# An antibody interface with a FeoA domain

The target is a FeoA domain-containing protein from Proteinivoraceae: MFLSDCKRGDKVEIVDITDNWGRTVVIPFGIVKGSKVICQAVIPNGPVVIKKGQGTIALGYPLASKILVKRRWG

The starting Fv has heavy (HC) and light (LC) chains, each numbered sequentially: VH: EVQLVESGGGLVKPGGSLKLSCAASGFTFDSYRMSWVRQTPEKRLEWVAMIRPSGGEAYYPDSVKGRFTISRDNAKNTLYLQMSSLRSEDTAMYYCARNGDYGTFDYWGQGTLVTVSA VL: DIQMTQSPASQSASLGESVTITCLASQTVRKYVAWYQQKPGKSPQLLIYAADELEDGVPSRFSGSGSGTKFSFKISSLQAEDFVSYYCQQVFKTPYTFGGGTKLEIK

Structure prediction before any mutation:
């Protein structure tokens, strides 16, 4: 599933960032393959707000729609 | 257990319409992309529609675009395929499939047969 | 559209042998390839995802490999129930396309 598909409260792990420019944009925030994040807010066709550690990051829909994630259960 | 049960298949004439349903159970339906996949009499598999968990965006190959509409009712855990302007080449077994986290089809229903014949 | 060319279309083998099925993508699909088994009269069942990851509950005699454009699926130590049909699929880019299938037949 893509990050743009998640719901508030979803716990996910980054599997792939399918866009080269998107990968470059998110590296400074520590968002890479294997990163574990929580979806805090999802605006329909809009930004996805994720929590990584103590930090929160808002990712626009074009970028969030190109980040492949897997759900972490439990 | 994950279950997907298709219904609504049958015999229709060319130019006709048919609506398929897929009842989902055993998982959080509104958390997954869902797809329809068909298998022709020659045993070829063809993906024909996919819908986002929210129901907000759908995807189609050119072969069915404009004729088929995928939709979902998350309150009823049901996936739909509205087929219009049916052609003989649309004759197939139609499967409901769940898109797993890697985009692969990890669960399939038993299928429902659609026959388009004069 | 990305074409998936699966070979062979049919394969004969004996119990206990190993077989390899190949899929070629017309352009890179990275590792976004799945392999499915289909028994007669049944729906397809996922065996391999992400080119080489075994789906839970699938016997270890099944394996996959490859990336980019060339992908292989191998069955080691063939069992009687393995003489059925197999399909590859790319899930990198819509339309998600399948290979033409391979029917595995017992000698």
């Amino acid at each position: 599933m893509f990050l743009s598909d998640c719901k508030r409260g979803d716990k996910v792990e980054i599997v792939d960032i399918t866009d080269n420019w998107g990968r470059t944009v998110v590296i400074p925030f520590g968002i890479v393959k294997g990163s574990k994040v929580i979806c805090q807010a999802v605006i329909p066709n809009g930004p996805v707000v994720i929590k990584k550690g103590q930090g929160t990051i808002a990712l626009g829909y074009p970028l969030a729609s190109k980040i492949l994630v897997k759900r972490r259960w439990g | 257990e994950v279950q997907l049960v298709e219904s609504g298949g049958g015999l229709v004439k060319p130019g006709g319409s048919l609506k398929l349903s897929c009842a989902a159970s055993g998982f959080t339906f509104d958390s997954y992309r869902m797809s329809w996949v068909r298998q022709t009499p020659e045993k070829r598999l063809e993906w024909v529609a996919m819908i986002r968990p929210s129901g907000g965006e759908a995807y189609y190959p050119d072969s069915v675009k404009g004729r088929f509409t995928i939709s979902r009712d998350n309150a009823k855990n049901t996936l739909y395929l509205q087929m219009s302007s049916l052609r003989s080449e649309d004759t197939a077994m139609y499967y409901c499939a769940r898109n797993g986290d890697y985009g692969t089809f990890d669960y399939w229903g038993q299928g429902t047969l659609v026959t388009v014949s004069a | 559209d990305i074409q998936m060319t699966q070979s062979p279309a049919s394969q004969s083998a004996s119990l206990g042998e190993s077989v390899t099925i190949t899929c070629l993508a017309s352009q890179t699909v990275r590792k976004y390839v799945a392999w499915y088994q289909q028994k007669p009269g049944k729906s397809p069942q996922l065996l391999i995802y992400a080119a080489d990851e075994l789906e839970d509950g699938v016997p270890s005699r099944f394996s996959g490999s490859g990336s980019g454009t060339k992908f292989s699926f191998k069955i080691s130590s063939l069992q009687a129930e393995d003489f059925v049909s197999y399909y590859c699929q790319q899930v990198f880019k819509t339309p998600y396309t399948f290979g033409g299938g391979t029917k595995l037949e017992i000698k």

All structures and effects come from comparing computed predictions, and none is measured.

## CDR-H3, CDR-H2 and CDR-L1

What happens with HC D101A? The replacement is predicted to be deleterious. In the starting template, HC Asp101 pairs backbones with target Met1, lies against Lys70, and binds Arg71 through a salt bridge and a backbone hydrogen bond. Alanine leaves no reliable pose, suggesting that the carboxylate helps anchor CDR-H3.

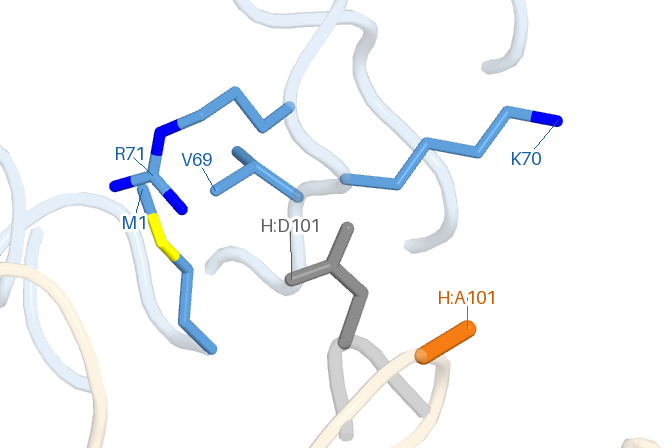
HC D101A near target Met1, Lys70 and Arg71, with the old side chain gray, the new one orange and target residues blue. The close-ups each come from a single predicted structure, whose polar contacts are dashed; only those that persist from model to model count as bonds in the text.

How do HC P53Y and E57V fare together? They are predicted to be deleterious. In CDR-H2, Pro53 rests on target Asp5 and Glu57 hydrogen-bonds to target Tyr61. Valine cannot make that bond and tyrosine adds bulk, but the variant's placement is too uncertain to blame either.

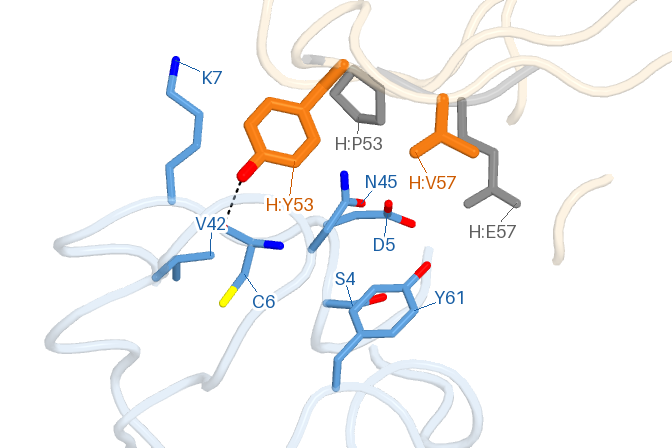
HC P53Y and E57V near target Asp5 and Tyr61.

What does LC Y32D do? The prediction is deleterious. This CDR-L1 tyrosine hydrogen-bonds to target Asp16 and touches Leu68. The variant has no dependable pose, plausibly because the new carboxylate repels Asp16.

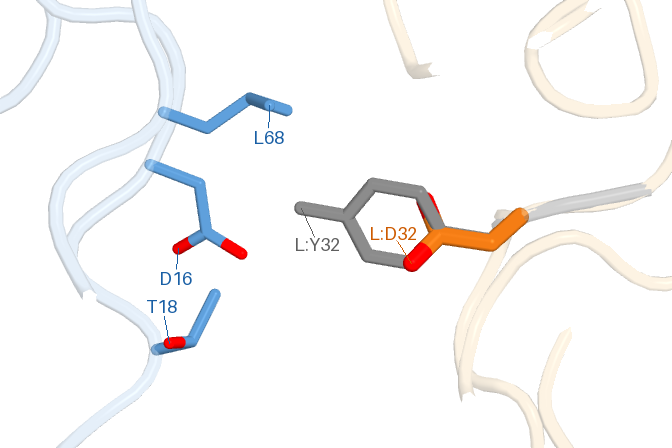
LC Y32D, overlaid on the earlier pose, near target Asp16 and Leu68.

What follows from HC D101Y with LC R30T? The pair is predicted to be deleterious, and the binding mode becomes uncertain. Both replacements remove salt-bridge partners: HC Asp101 for target Arg71, and LC Arg30 for target Asp16.

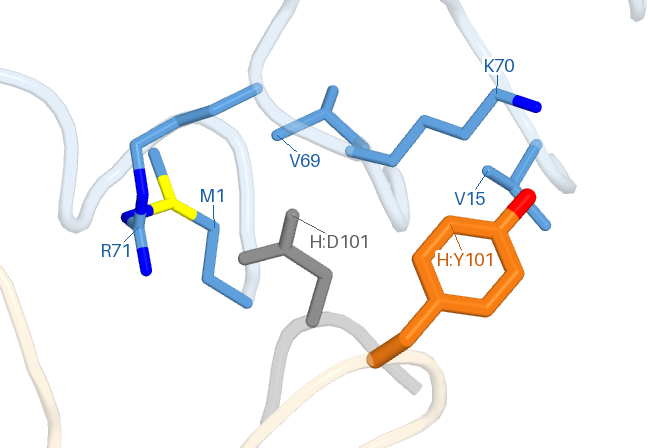
HC D101Y, overlaid on the earlier pose, near target Met1, Lys70 and Arg71.

## The target's N-terminus and its surroundings

What about HC D101E with G103Q? This variant is predicted to be strongly beneficial and becomes the template. HC Gln103 reaches target Phe2, where glycine had no steady contact, and HC Tyr102 gains Leu68. Yet HC Glu101 only grazes target Lys70, and HC Tyr32 leaves Arg71. The added nonpolar contact may help, though neither replacement is tested alone.

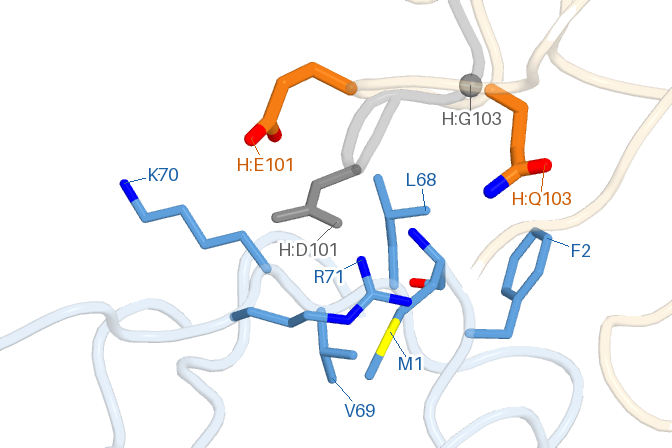
HC D101E and G103Q near target Phe2, Lys70 and Arg71.

How does HC R52Y perform? A strongly deleterious effect is predicted. HC Arg52 forms a salt bridge with target Asp5, hydrogen-bonds to Asn45 and the Ser4 backbone, and leans on Tyr61. Tyrosine yields no trustworthy pose, probably because it lacks arginine's charge and multiple hydrogen-bond donors.

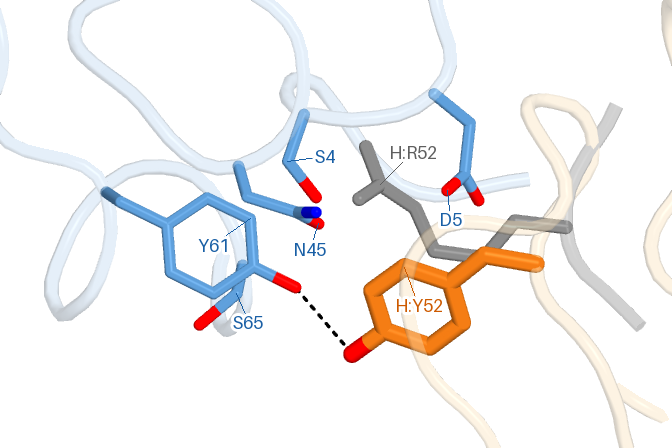
HC R52Y near target Ser4, Asp5, Asn45 and Tyr61.

What is the effect of HC P53A alone? It is predicted to be deleterious. Alanine loses proline's contact with target Asp5, and HC Ser31 loses its hydrogen bond to target Lys7. The rigid ring may both fill space and position neighbouring residues.

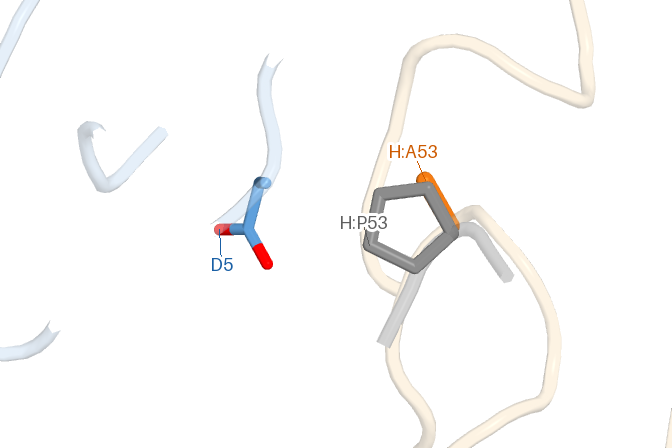
HC P53A beside target Asp5.

How do HC T28W and Q103F compare with the template? They are predicted to be deleterious. HC Trp28 meets target Trp73, whereas threonine only brushed Lys7, and HC Phe103 adds target Met1 and Leu68 to the Phe2 contact. However, HC Arg33 loses target Phe2 and HC Arg52 loses Tyr61, so the extra bulk may disturb existing packing.

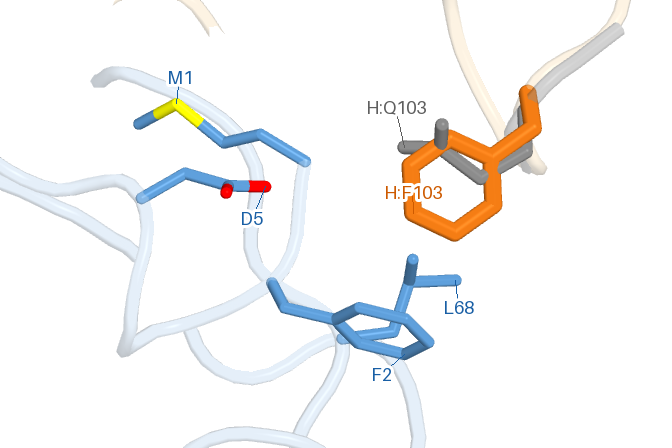
HC Q103F near target Met1, Phe2 and Leu68.

## Around target Asp16, Asp5 and Arg71

What happens with LC Y32H? It is predicted to be beneficial and is carried into the template. Histidine keeps the hydrogen bond and close fit to target Asp16 but gives up Leu68, as does HC Tyr102. LC Arg30 now rests against Asp16, HC Glu101 against Lys70, and HC Asp30 adds a backbone hydrogen bond with Lys7. A smaller ring that still donates a hydrogen bond may let the interface settle.

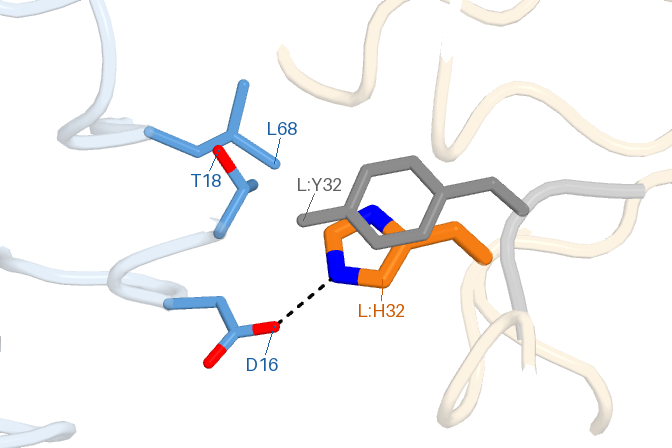
LC Y32H near target Asp16 and Leu68.

What comes of HC R52N with Q103F? The prediction is strongly deleterious, with no well-defined pose. Asparagine is short and uncharged, so it probably cannot replace arginine's links to target Ser4, Asp5 and Tyr61. The phenylalanine opposite target Phe2 may also contribute.

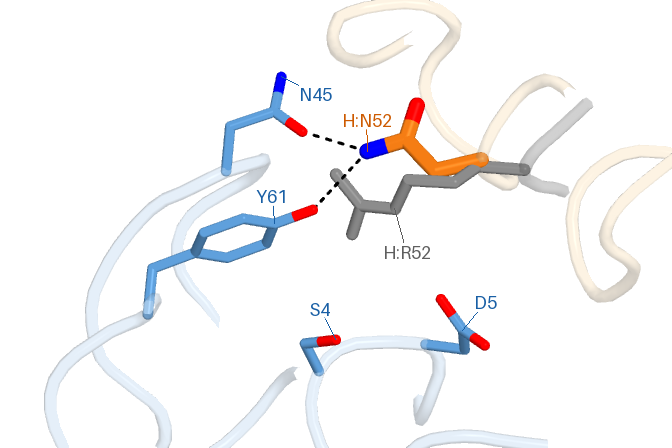
HC R52N near target Ser4, Asp5 and Tyr61.

How do HC S31W and E101Y fare? They are predicted to be strongly deleterious, and the pose shifts. In this template, HC Glu101 makes the original aspartate's bonds to target Met1 and Arg71; tyrosine instead meets Phe2, Lys66 and Thr18. HC Trp31 trades serine's hydrogen bonds with target Lys7 and Arg71 for contacts with Met1 and Val15. Both residues thus abandon Arg71, which may explain the shift.

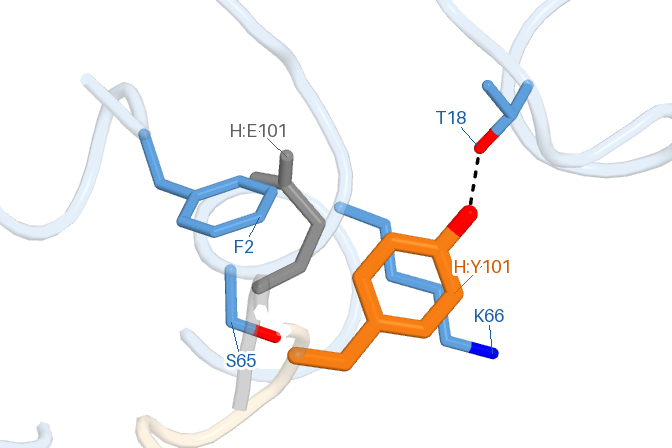
HC E101Y near target Phe2, Thr18 and Lys66, with the old binder overlaid on the new pose.

What about HC Y102V with LC R30M? This variant is predicted to be strongly deleterious. HC Tyr102 covers target Val15 and Lys70, while valine scarcely reaches Val15. LC Met30 loses arginine's salt bridge to target Asp16, and HC Arg52 loses its bond to Tyr61. These losses may add up.

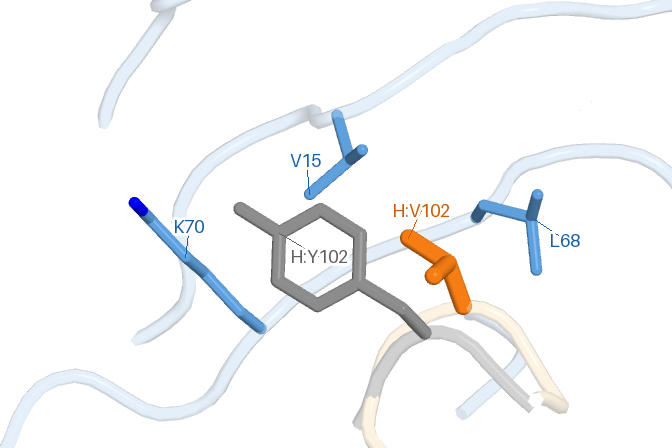
HC Y102V near target Val15 and Lys70.

## Target Lys7, Arg71 and the flanking loops

What do HC S54R and E101D do together? They are predicted to be strongly beneficial, and both enter the template. Where serine had no lasting contact, HC Arg54 hydrogen-bonds to the backbones of target Asp5 and Cys6 and lies along Lys7, despite their like charges. HC Asp101 keeps glutamate's contacts, and HC Tyr32 regains target Arg71. The new backbone bonds are a plausible cause, but the two replacements are not separated.

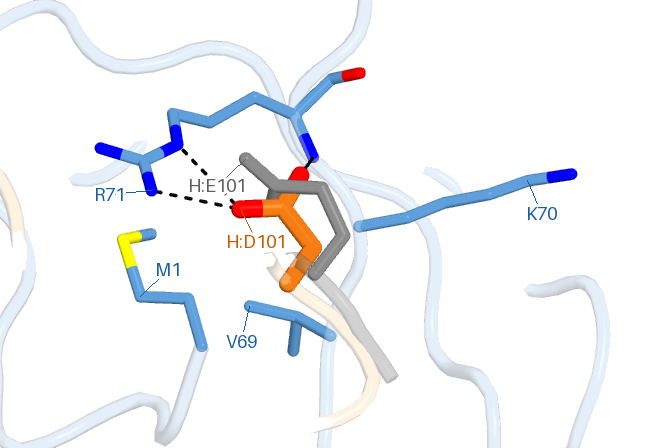
HC E101D near target Met1, Lys70 and Arg71.

How does HC D101Y fare by itself? A strongly deleterious effect is predicted. Tyrosine keeps only the contact with target Lys70, losing Met1 and Arg71. As with alanine, the result suggests that this position needs an acid.

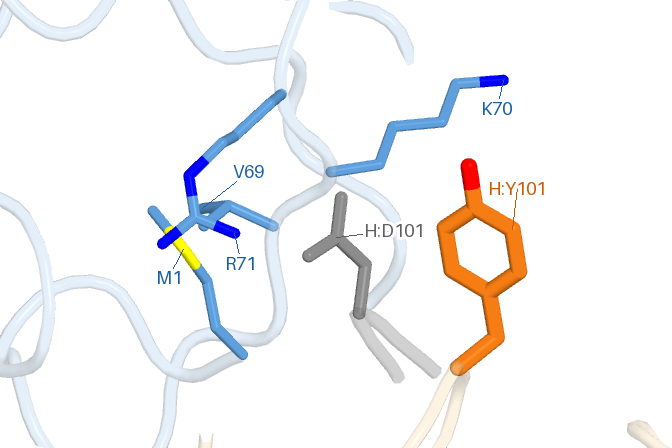
HC D101Y near target Met1, Lys70 and Arg71.

What is the effect of LC R30N? It is predicted to be neutral, so the template stands. Asparagine replaces the salt bridge to target Asp16 with a hydrogen bond and removes a positive charge near target Arg23. The loss and the relief may cancel.

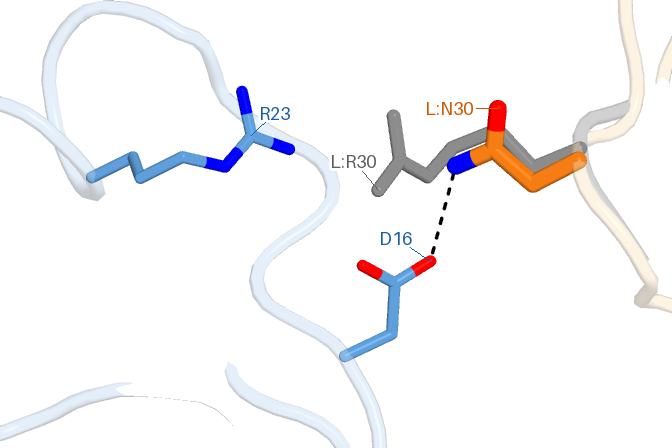
LC R30N near target Asp16 and Arg23.

What follows from HC P53R with Q103F? The pair is predicted to be strongly deleterious. HC Arg53 gains a salt bridge to target Asp10 and a bond to the Asp5 backbone, but sits near positive Lys7 and Arg71. HC Phe103 again reaches target Met1, Phe2 and Leu68. Meanwhile, HC Ser31, Arg33 and Arg54 lose their respective links to target Lys7, Phe2 and Asp5. Repulsion or crowding could be responsible.

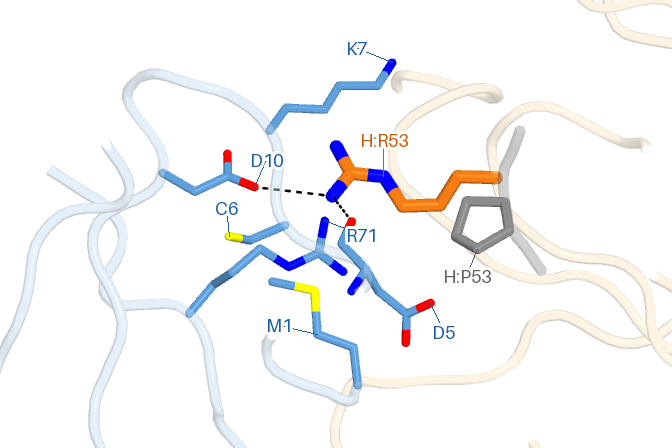
HC P53R near target Asp5, Lys7, Asp10 and Arg71.

What happens with HC Y32H? The predicted effect is neutral, and the template is unchanged. Tyrosine lies against target Arg71 while histidine hardly reaches it, suggesting that this CDR-H1 contact contributes little.

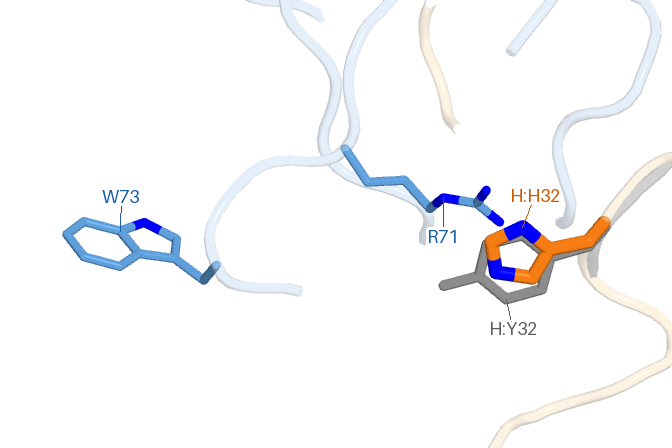
HC Y32H near target Arg71 and Trp73.

How do HC R52H and R54Y compare? They are predicted to be deleterious. HC His52 keeps just a hydrogen bond to target Asp5, losing the salt bridge, Ser4, Asn45 and Tyr61. HC Tyr54 still touches target Lys7 but drops both backbone bonds. Neither ring appears to replace arginine's reach and donors.

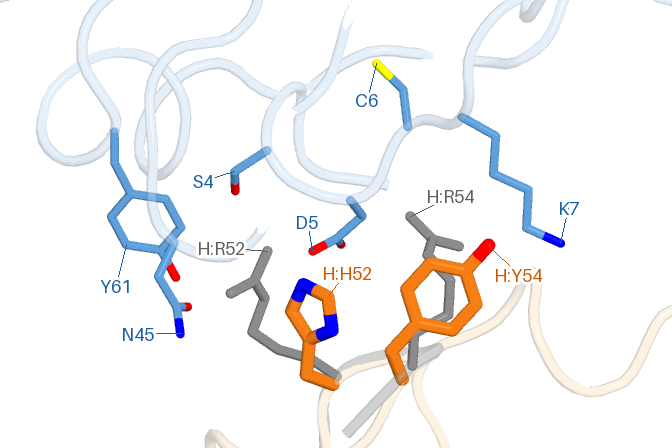
HC R52H and R54Y near target Ser4, Asp5, Cys6 and Lys7.

## The whole interface

The best design carries HC S54R, HC G103Q and LC Y32H, and is predicted to be far better than the start, with a confidently modelled interface: VH: EVQLVESGGGLVKPGGSLKLSCAASGFTFDSYRMSWVRQTPEKRLEWVAMIRPRGGEAYYPDSVKGRFTISRDNAKNTLYLQMSSLRSEDTAMYYCARNGDYQTFDYWGQGTLVTVSA VL: DIQMTQSPASQSASLGESVTITCLASQTVRKHVAWYQQKPGKSPQLLIYAADELEDGVPSRFSGSGSGTKFSFKISSLQAEDFVSYYCQQVFKTPYTFGGGTKLEIK

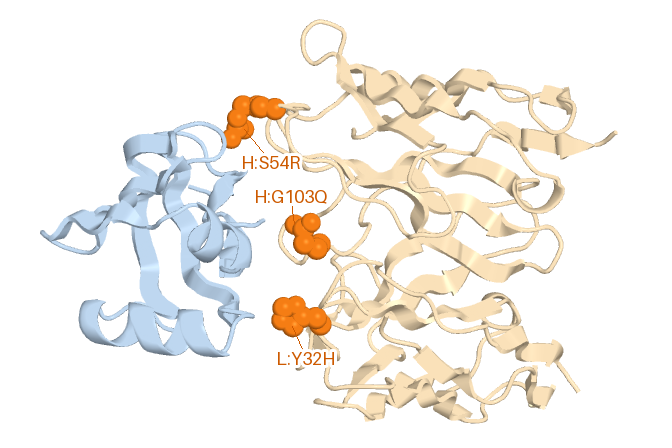
The final complex, with the target pale blue, the binder pale orange and side chains that differ from the start as orange spheres.

The predictions favor an acid at HC 101, facing target Arg71, and arginine at HC 52, facing Asp5. They also favor proline at HC 53 and histidine at LC 32, where it bonds to target Asp16. Support from paired replacements points to HC Arg54 along the target's Asp5–Cys6 backbone, HC Gln103 against Phe2 and HC Tyr102 over Val15 and Lys70. LC 30 tolerates asparagine, and HC 32 tolerates histidine.

The predictions argue against uncharged residues at HC 52 or 101 and against an acid at LC 32. Phenylalanine at HC 103 appears only in deleterious pairs. On this target, added bulk or extra contacts seem to be a poor trade when they displace existing salt bridges and hydrogen bonds.